Student: How does a small helical binder grip a surface where leucine, phenylalanine and alanine lie among charged side chains? It has to cover the greasy parts without stranding a charge. The target here is a bacterial Fis family transcriptional regulator, and the site is mostly helical.

The target sequence is MPTSKTLKTRNKHRGSSLEDFLKQEGLLEDAQAVAFKRALALKVNDLMKKKRMNKSAMAARMRTSRAAVHRLLDPNNTSVTLATLNRAARSLGCKVKIELVPA

The starting minibinder is SHEELLAALEREVRGTVRRVRRLVRRSRGASRREKRYLRDGARALQRAYDRFARSVARRPDLSDSELRLRIAAVGGILSVARRAMLRRARALP

Structure prediction before any mutation:
Amino acid sequence: MPTSKTLKTRNKHRGSSLEDFLKQEGLLEDAQAVAFKRALALKVNDLMKKKRMNKSAMAARMRTSRAAVHRLLDPNNTSVTLATLNRAARSLGCKVKIELVPA
Amino acid sequence: SHEELLAALEREVRGTVRRVRRLVRRSRGASRREKRYLRDGARALQRAYDRFARSVARRPDLSDSELRLRIAAVGGILSVARRAMLRRARALP
Repeated sequence: MPTSKTLKTRNKHRGSSLEDFLKQEGLLEDAQAVAFKRALALKVNDLMKKKRMNKSAMAARMRTSRAAVHRLLDPNNTSVTLATLNRAARSLGCKVKIELVPA
Repeated sequence: SHEELLAALEREVRGTVRRVRRLVRRSRGASRREKRYLRDGARALQRAYDRFARSVARRPDLSDSELRLRIAAVGGILSVARRAMLRRARALP
């Protein structure tokens, strides 16, 4: 049993106060998904601009609908399949690299 | 540098969220106070992001594609946090 202790700070920082707030609200995973999707949508849009492709050209290249391309580019729509992501990358001359890093 | 600007944004956001949480706890269930603190917090998050975005726009050497992706991701997290504050405020009487 510890016998004496200077006042330990209340700061047990493993995550930020923002992460703590989102976790308390049950929204941490949703926020992380939106963060990921916004970055992905921006990257796809940038690559399309480099290749001077509009949504119609992208849909044709992906052999999919313009609506599917719209959903892929929607920064707030976090539903995207691995098949769609891979098809988009190939249509842009890219490969998908995925890492899962330990917490 | 761009890393320093992003770190400054993250510190400001952390401070804002910490302050909102403290004020909400101290409101002791006074719904009008709690609503105000949550709304002010949501606005503070938006203003912090807007100031950061303007700082990045003034520095063309900070406009690389990797930084833009990190900014978009942070924007996503902040948008969810802001909406959560506003939703919680609306749910109070």

Tutor: The binder meets that surface with helices 1 and 3. Every structure and every effect on binding we discuss comes from computation, with no experiment behind it. Each variant is compared with the working design, meaning the best one so far.

Student: The first variant combines R14→G and V17→L in helix 1. Binder R14 has a backbone hydrogen bond to target S17, and V17 rests against target S17, L18 and F21. What happens?

Tutor: Predicted binding is improved, and this becomes the working design. G14 only grazes S17, while L17 covers L18 and F21. Binder E10, L78 and A81 gain contacts with target S16, L18 and F21, respectively. The helices may settle differently, but this variant cannot credit either mutation alone.

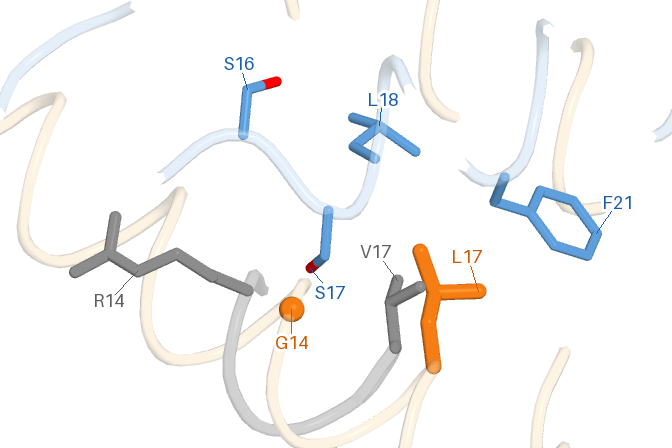
R14→G and V17→L appear near target S16, S17, L18 and F21, with old side chains gray, new ones orange and target residues blue. In every panel, a dashed line is a polar contact in that particular model; the text counts only contacts that most of the models share.

Student: What about G41→A in helix 2, where the glycine has no steady contact with the target?

Tutor: Predicted affinity falls, so G41 stays. The alanine makes no steady contact either. Binder L17 loses target F21 while binder A84 gains it, which does not clearly explain the result.

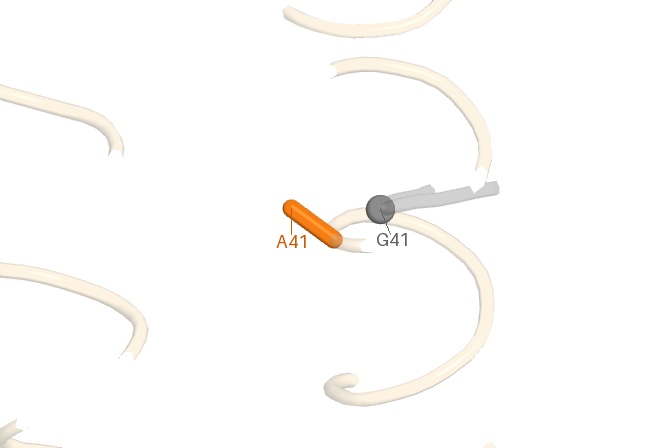
G41→A is shown with no target residue close enough to draw.

Student: Next come V13→W and A73→V. Binder V13 touches target L18, and A73, in helix 3, touches target A35.

Tutor: This variant is predicted to bind far more weakly. Both new residues keep those partners, but binder E10 loses target S16 and binder L69 loses target K43. Either substitution could be shifting the helices.

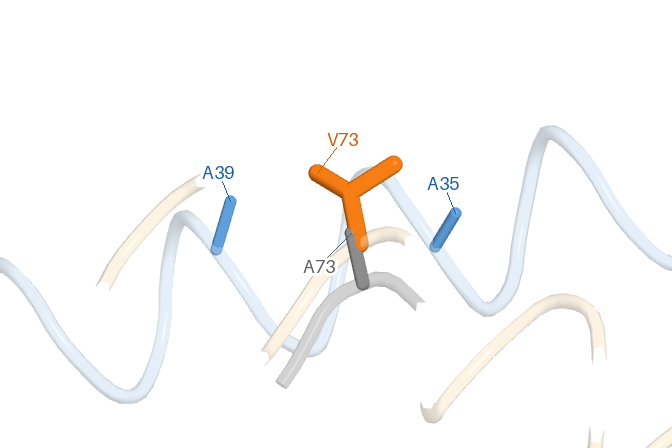
A73→V is shown beside target A35 and A39.

Student: And R18→P with A72→Q? Binder R18 just brushes target S17, and A72 lies against target R38.

Tutor: Predicted binding is greatly reduced. P18 meets S17 and Q72 reaches target R38 and L42, yet binder V13 loses target L18. Proline may distort helix 1, or glutamine may fit poorly; their effects are not separated.

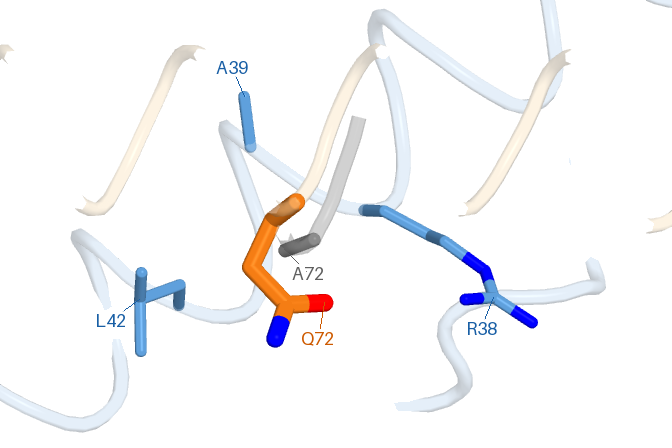
A72→Q is shown with target R38, A39 and L42.

Student: Suppose L69→V accompanies A73→Y. Binder L69 spans target A39, L42 and K43, near where A73 meets target A35.

Tutor: Predicted binding is essentially unchanged, and neither mutation is kept. V69 retains the leucine's partners, and Y73 spreads over target A35, F36 and A39. A ring can evidently be accommodated here, though a gain at one position might mask a loss at the other.

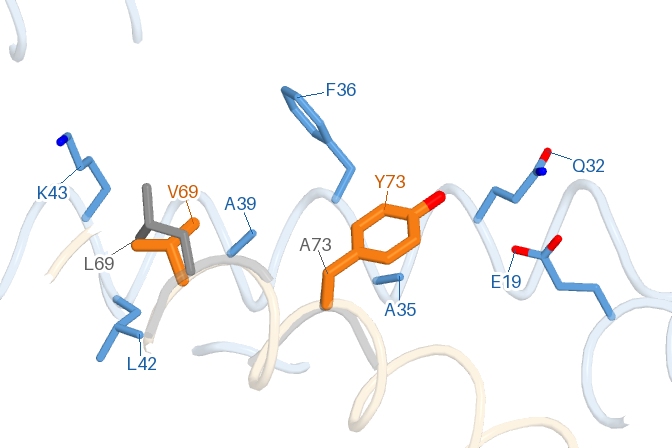
L69→V and A73→Y are shown among target A35, F36, A39, L42 and K43.

Student: What of L17→A with R68→E? Binder L17 covers target L18 and F21, while R68 leans on target L42 and forms a salt bridge with target D46.

Tutor: Predicted affinity is lower. A17 hardly reaches L18, and E68 puts a negative charge near the negative D46. Lost hydrophobic contact and charge repulsion are both plausible causes.

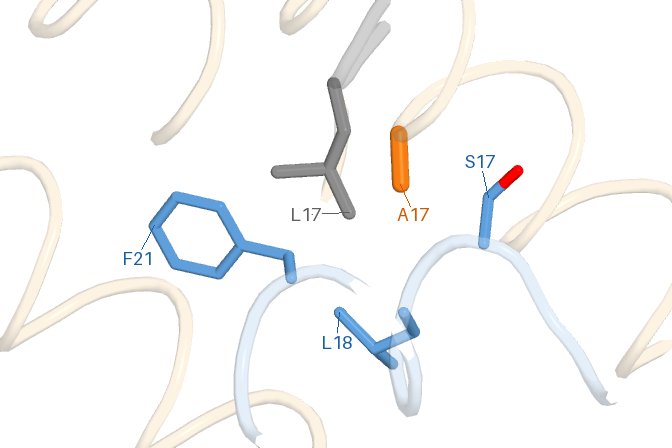
L17→A is shown near target S17, L18 and F21.

Student: A72→S adds only a hydroxyl to the alanine lying against target R38. Does that register?

Tutor: It is predicted to diminish binding sharply. S72 still touches R38 and even adds hydrogen bonding with it, so the contacts don't explain the drop. Perhaps those bonds fail to repay the cost of taking a hydroxyl out of water.

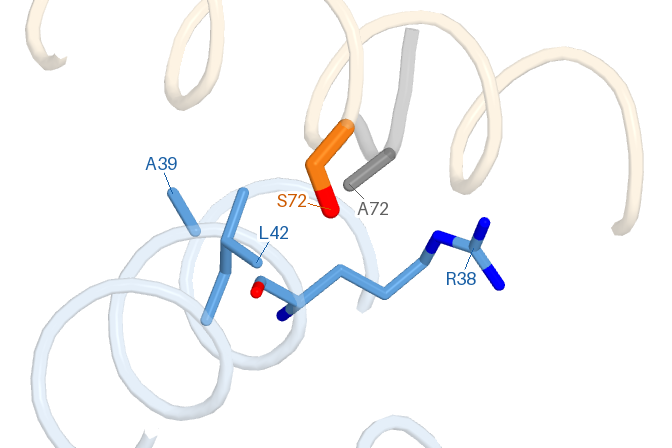
A72→S is shown beside target R38, A39 and L42.

Student: How does G14→R fare? It restores the starting arginine where glycine grazes target S17.

Tutor: Predicted affinity falls steeply. The arginine scarcely touches S17 either, and binder E10 loses target S16. The nearby stretch of target includes K12 and its own R14, so an added positive charge may be unwelcome, although no contact shows this directly.

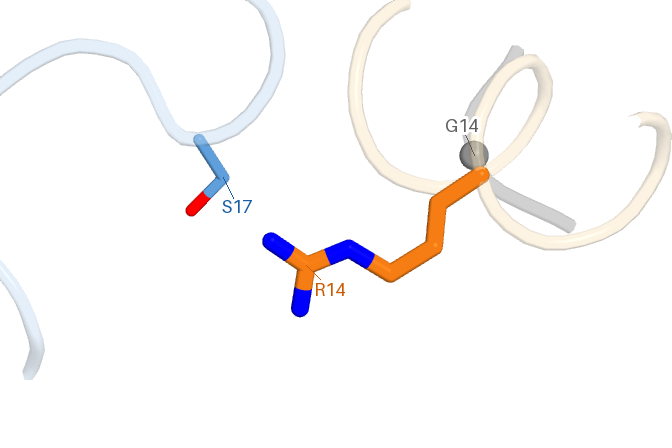
G14→R is shown near target S17, with the old binder laid onto the new pose.

Student: Then R68→A, at the arginine that touches target L42 and pairs with target D46?

Tutor: Predicted binding is reduced. Alanine only skims L42 and cannot form the salt bridge, which suggests that arginine's reach and charge are useful here.

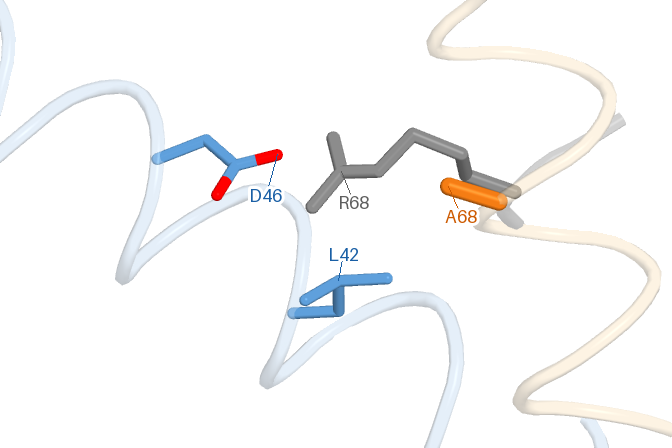
R68→A is shown with target L42 and D46.

Student: What does A73→I do, replacing the alanine that faces target A35?

Tutor: Predicted affinity is much lower. I73 still meets A35, but binder L69 loses target K43. A branched aliphatic side chain may sit awkwardly here and disturb the packing one helical turn away.

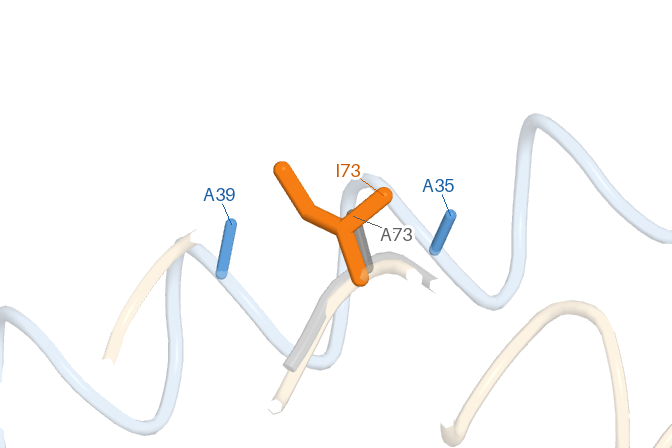
A73→I is shown next to target A35 and A39.

Student: L17→V puts the starting valine back where leucine covers target L18 and F21. What follows?

Tutor: Predicted affinity rises, and this becomes the working design, with R14→G its only difference from the start. V17 holds both partners. Binder A84 regains target F21, while the contacts of binder E10 and L78 disappear. Valine probably fits this hydrophobic patch more comfortably, and the earlier gain now traces to position 14.

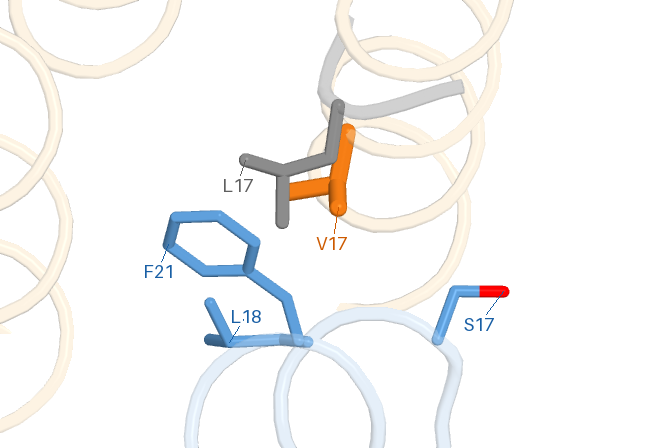
L17→V is shown against target S17, L18 and F21.

Student: From there, what about L69→P, at the leucine spanning target A39, L42 and K43?

Tutor: The variant is predicted to bind more weakly. Proline keeps only A39, and binder I77 and A81 lose target A31 and F21, respectively. Shorter reach is a likely cause, perhaps with strain in the helix.

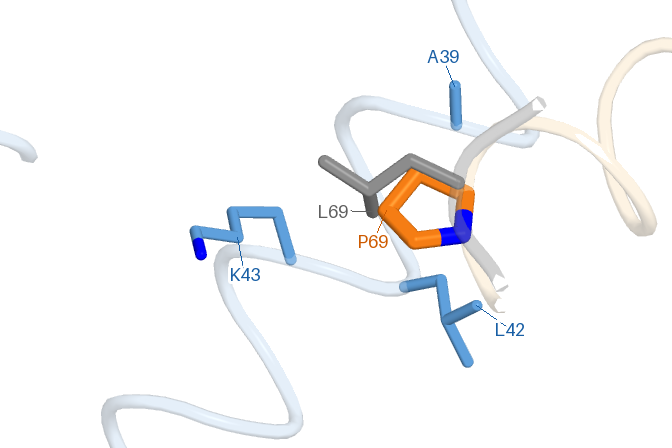
L69→P is shown with target A39, L42 and K43.

Student: Binder G76 lightly brushes target A31, V34, A35 and R38. What comes of G76→W?

Tutor: Predicted binding is strongly reduced. Tryptophan presses against all of them, but binder R68 loses target L42, and binder A72 and G75 lose their hold on target R38. The large ring probably acts as a wedge between closely approaching helices.

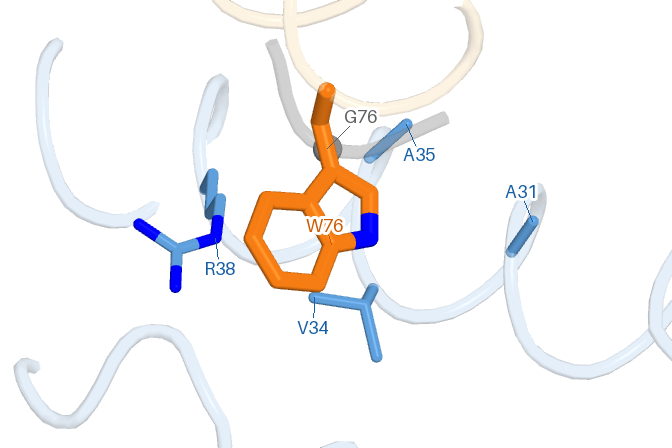
G76→W is shown among target A31, V34, A35 and R38.

Student: And A73→L, again at the alanine opposite target A35?

Tutor: Predicted affinity falls a long way. Leucine reaches target A35 and A39, but binder L69 loses target K43, as it does with isoleucine. Size alone seems insufficient as an explanation, since tyrosine is tolerated alongside V69. Side-chain shape, or the neighbor at 69, may matter.

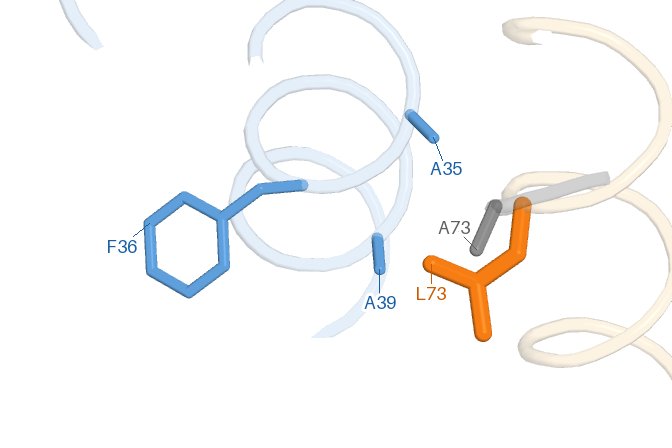
A73→L is shown beside target A35, F36 and A39.

Student: Consider R21→K with R68→M. Binder R21 lies on target F21 and hydrogen bonds to target Q24, while R68 engages target L42 and D46.

Tutor: Together they are predicted to diminish binding greatly. K21 makes only glancing contact with target D20 and Q24, and M68 with L42. The salt bridge is gone, as is binder G75's backbone bond to target R38. Neither replacement seems to reproduce arginine's mix of packing and polar bonding, but their shares of the loss are unknown.

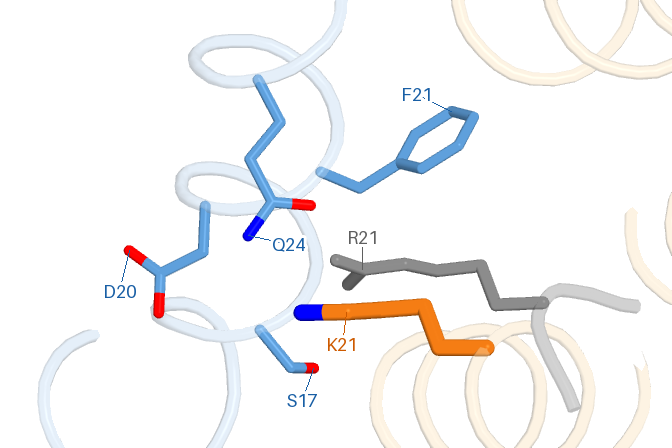
R21→K is shown near target S17, D20, F21 and Q24.

Student: What if L69→S replaces the leucine lying across target A39, L42 and K43?

Tutor: Predicted affinity is lower. Serine hardly reaches any of them. It is probably too short and polar for a surface made of alanine, leucine and the hydrocarbon stem of a lysine.

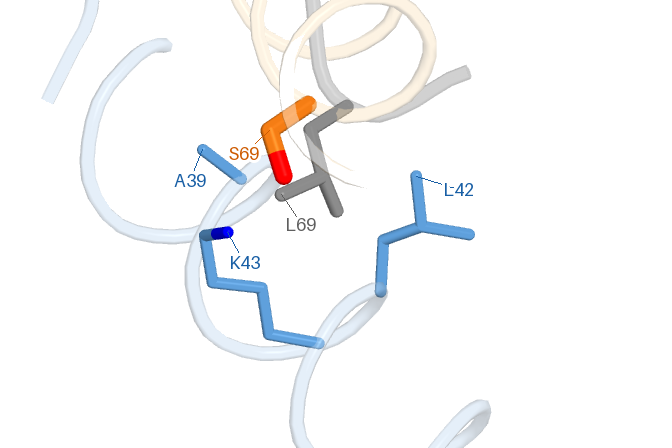
L69→S is shown facing target A39, L42 and K43.

Student: How about L69→P with A73→V? That changes the same leucine along with the alanine against target A35.

Tutor: This pair is predicted to bind much more weakly. P69 only skims target A39 and L42, while V73 stays on A35. Binder G75 loses its bond to target R38, and binder I77 loses target A31. Proline alone costs less, so valine appears to add to the damage.

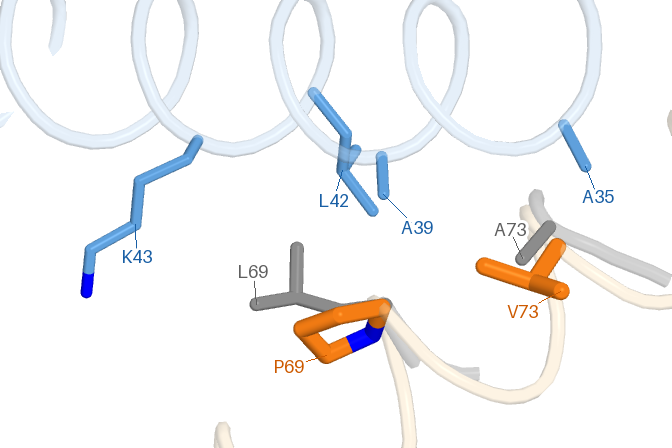
L69→P and A73→V are shown with target A35, A39, L42 and K43.

Student: And G14→H, at the glycine that grazes target S17?

Tutor: Predicted binding is about the same, so glycine stays. Histidine rests against S17, while binder R18 loses its hydrogen bond to that serine, possibly an even trade. There is apparently room for a side chain, so arginine's problem may be its charge or length.

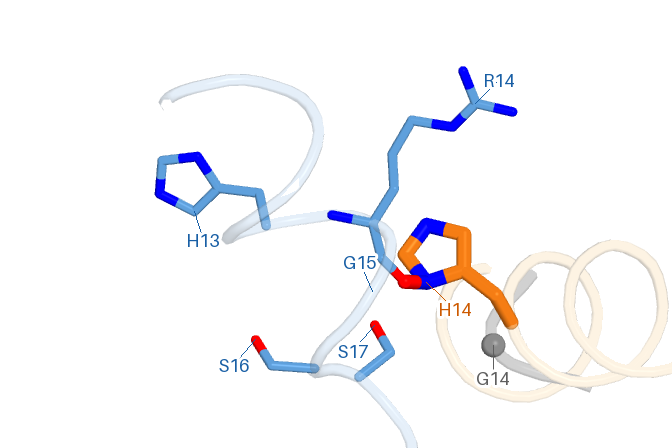
G14→H is shown near target H13, R14, G15, S16 and S17.

Student: Which design comes out best overall?

Tutor: The one carrying R14→G alone, which is predicted to bind far more tightly than the start and has a confidently modelled interface.

Its sequence is SHEELLAALEREVGGTVRRVRRLVRRSRGASRREKRYLRDGARALQRAYDRFARSVARRPDLSDSELRLRIAAVGGILSVARRAMLRRARALP

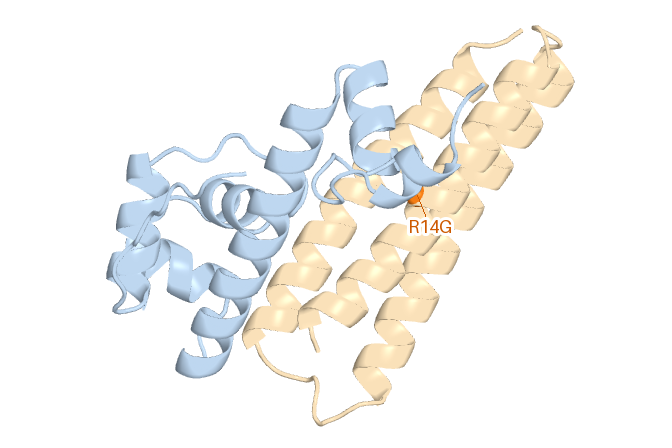
The whole final complex is shown with the target pale blue, the binder pale orange and the R14→G site as orange spheres.

Student: So what does this target want from a binder?

Tutor: The predictions favor a close hydrophobic fit with polar partners around it. Binder V13, V17 and I77 cover target L18, while V17, A81, A84 and M85 gather around target F21, and V80 meets target L27, A31 and V34. Valine is preferred to leucine at 17. Position 69 favors a hydrophobic side chain that spans target A39, L42 and K43, which serine and proline fail to do.

Arginine is favored at binder position 68, opposite target D46, and probably at 21, beside target F21 and Q24. Binder R88 also pairs with target E25, though no variant tests it.

Where helix 3 passes target A35 and R38, the predictions favor keeping the binder's small A72, A73 and G76, along with G75's backbone hydrogen bond. They disfavor serine at 72, branched aliphatic residues at 73 and tryptophan at 76, even when these add contacts. Away from the interface, they prefer glycine to alanine at 41. At binder position 14, they favor glycine or histidine, and arginine is the residue to avoid.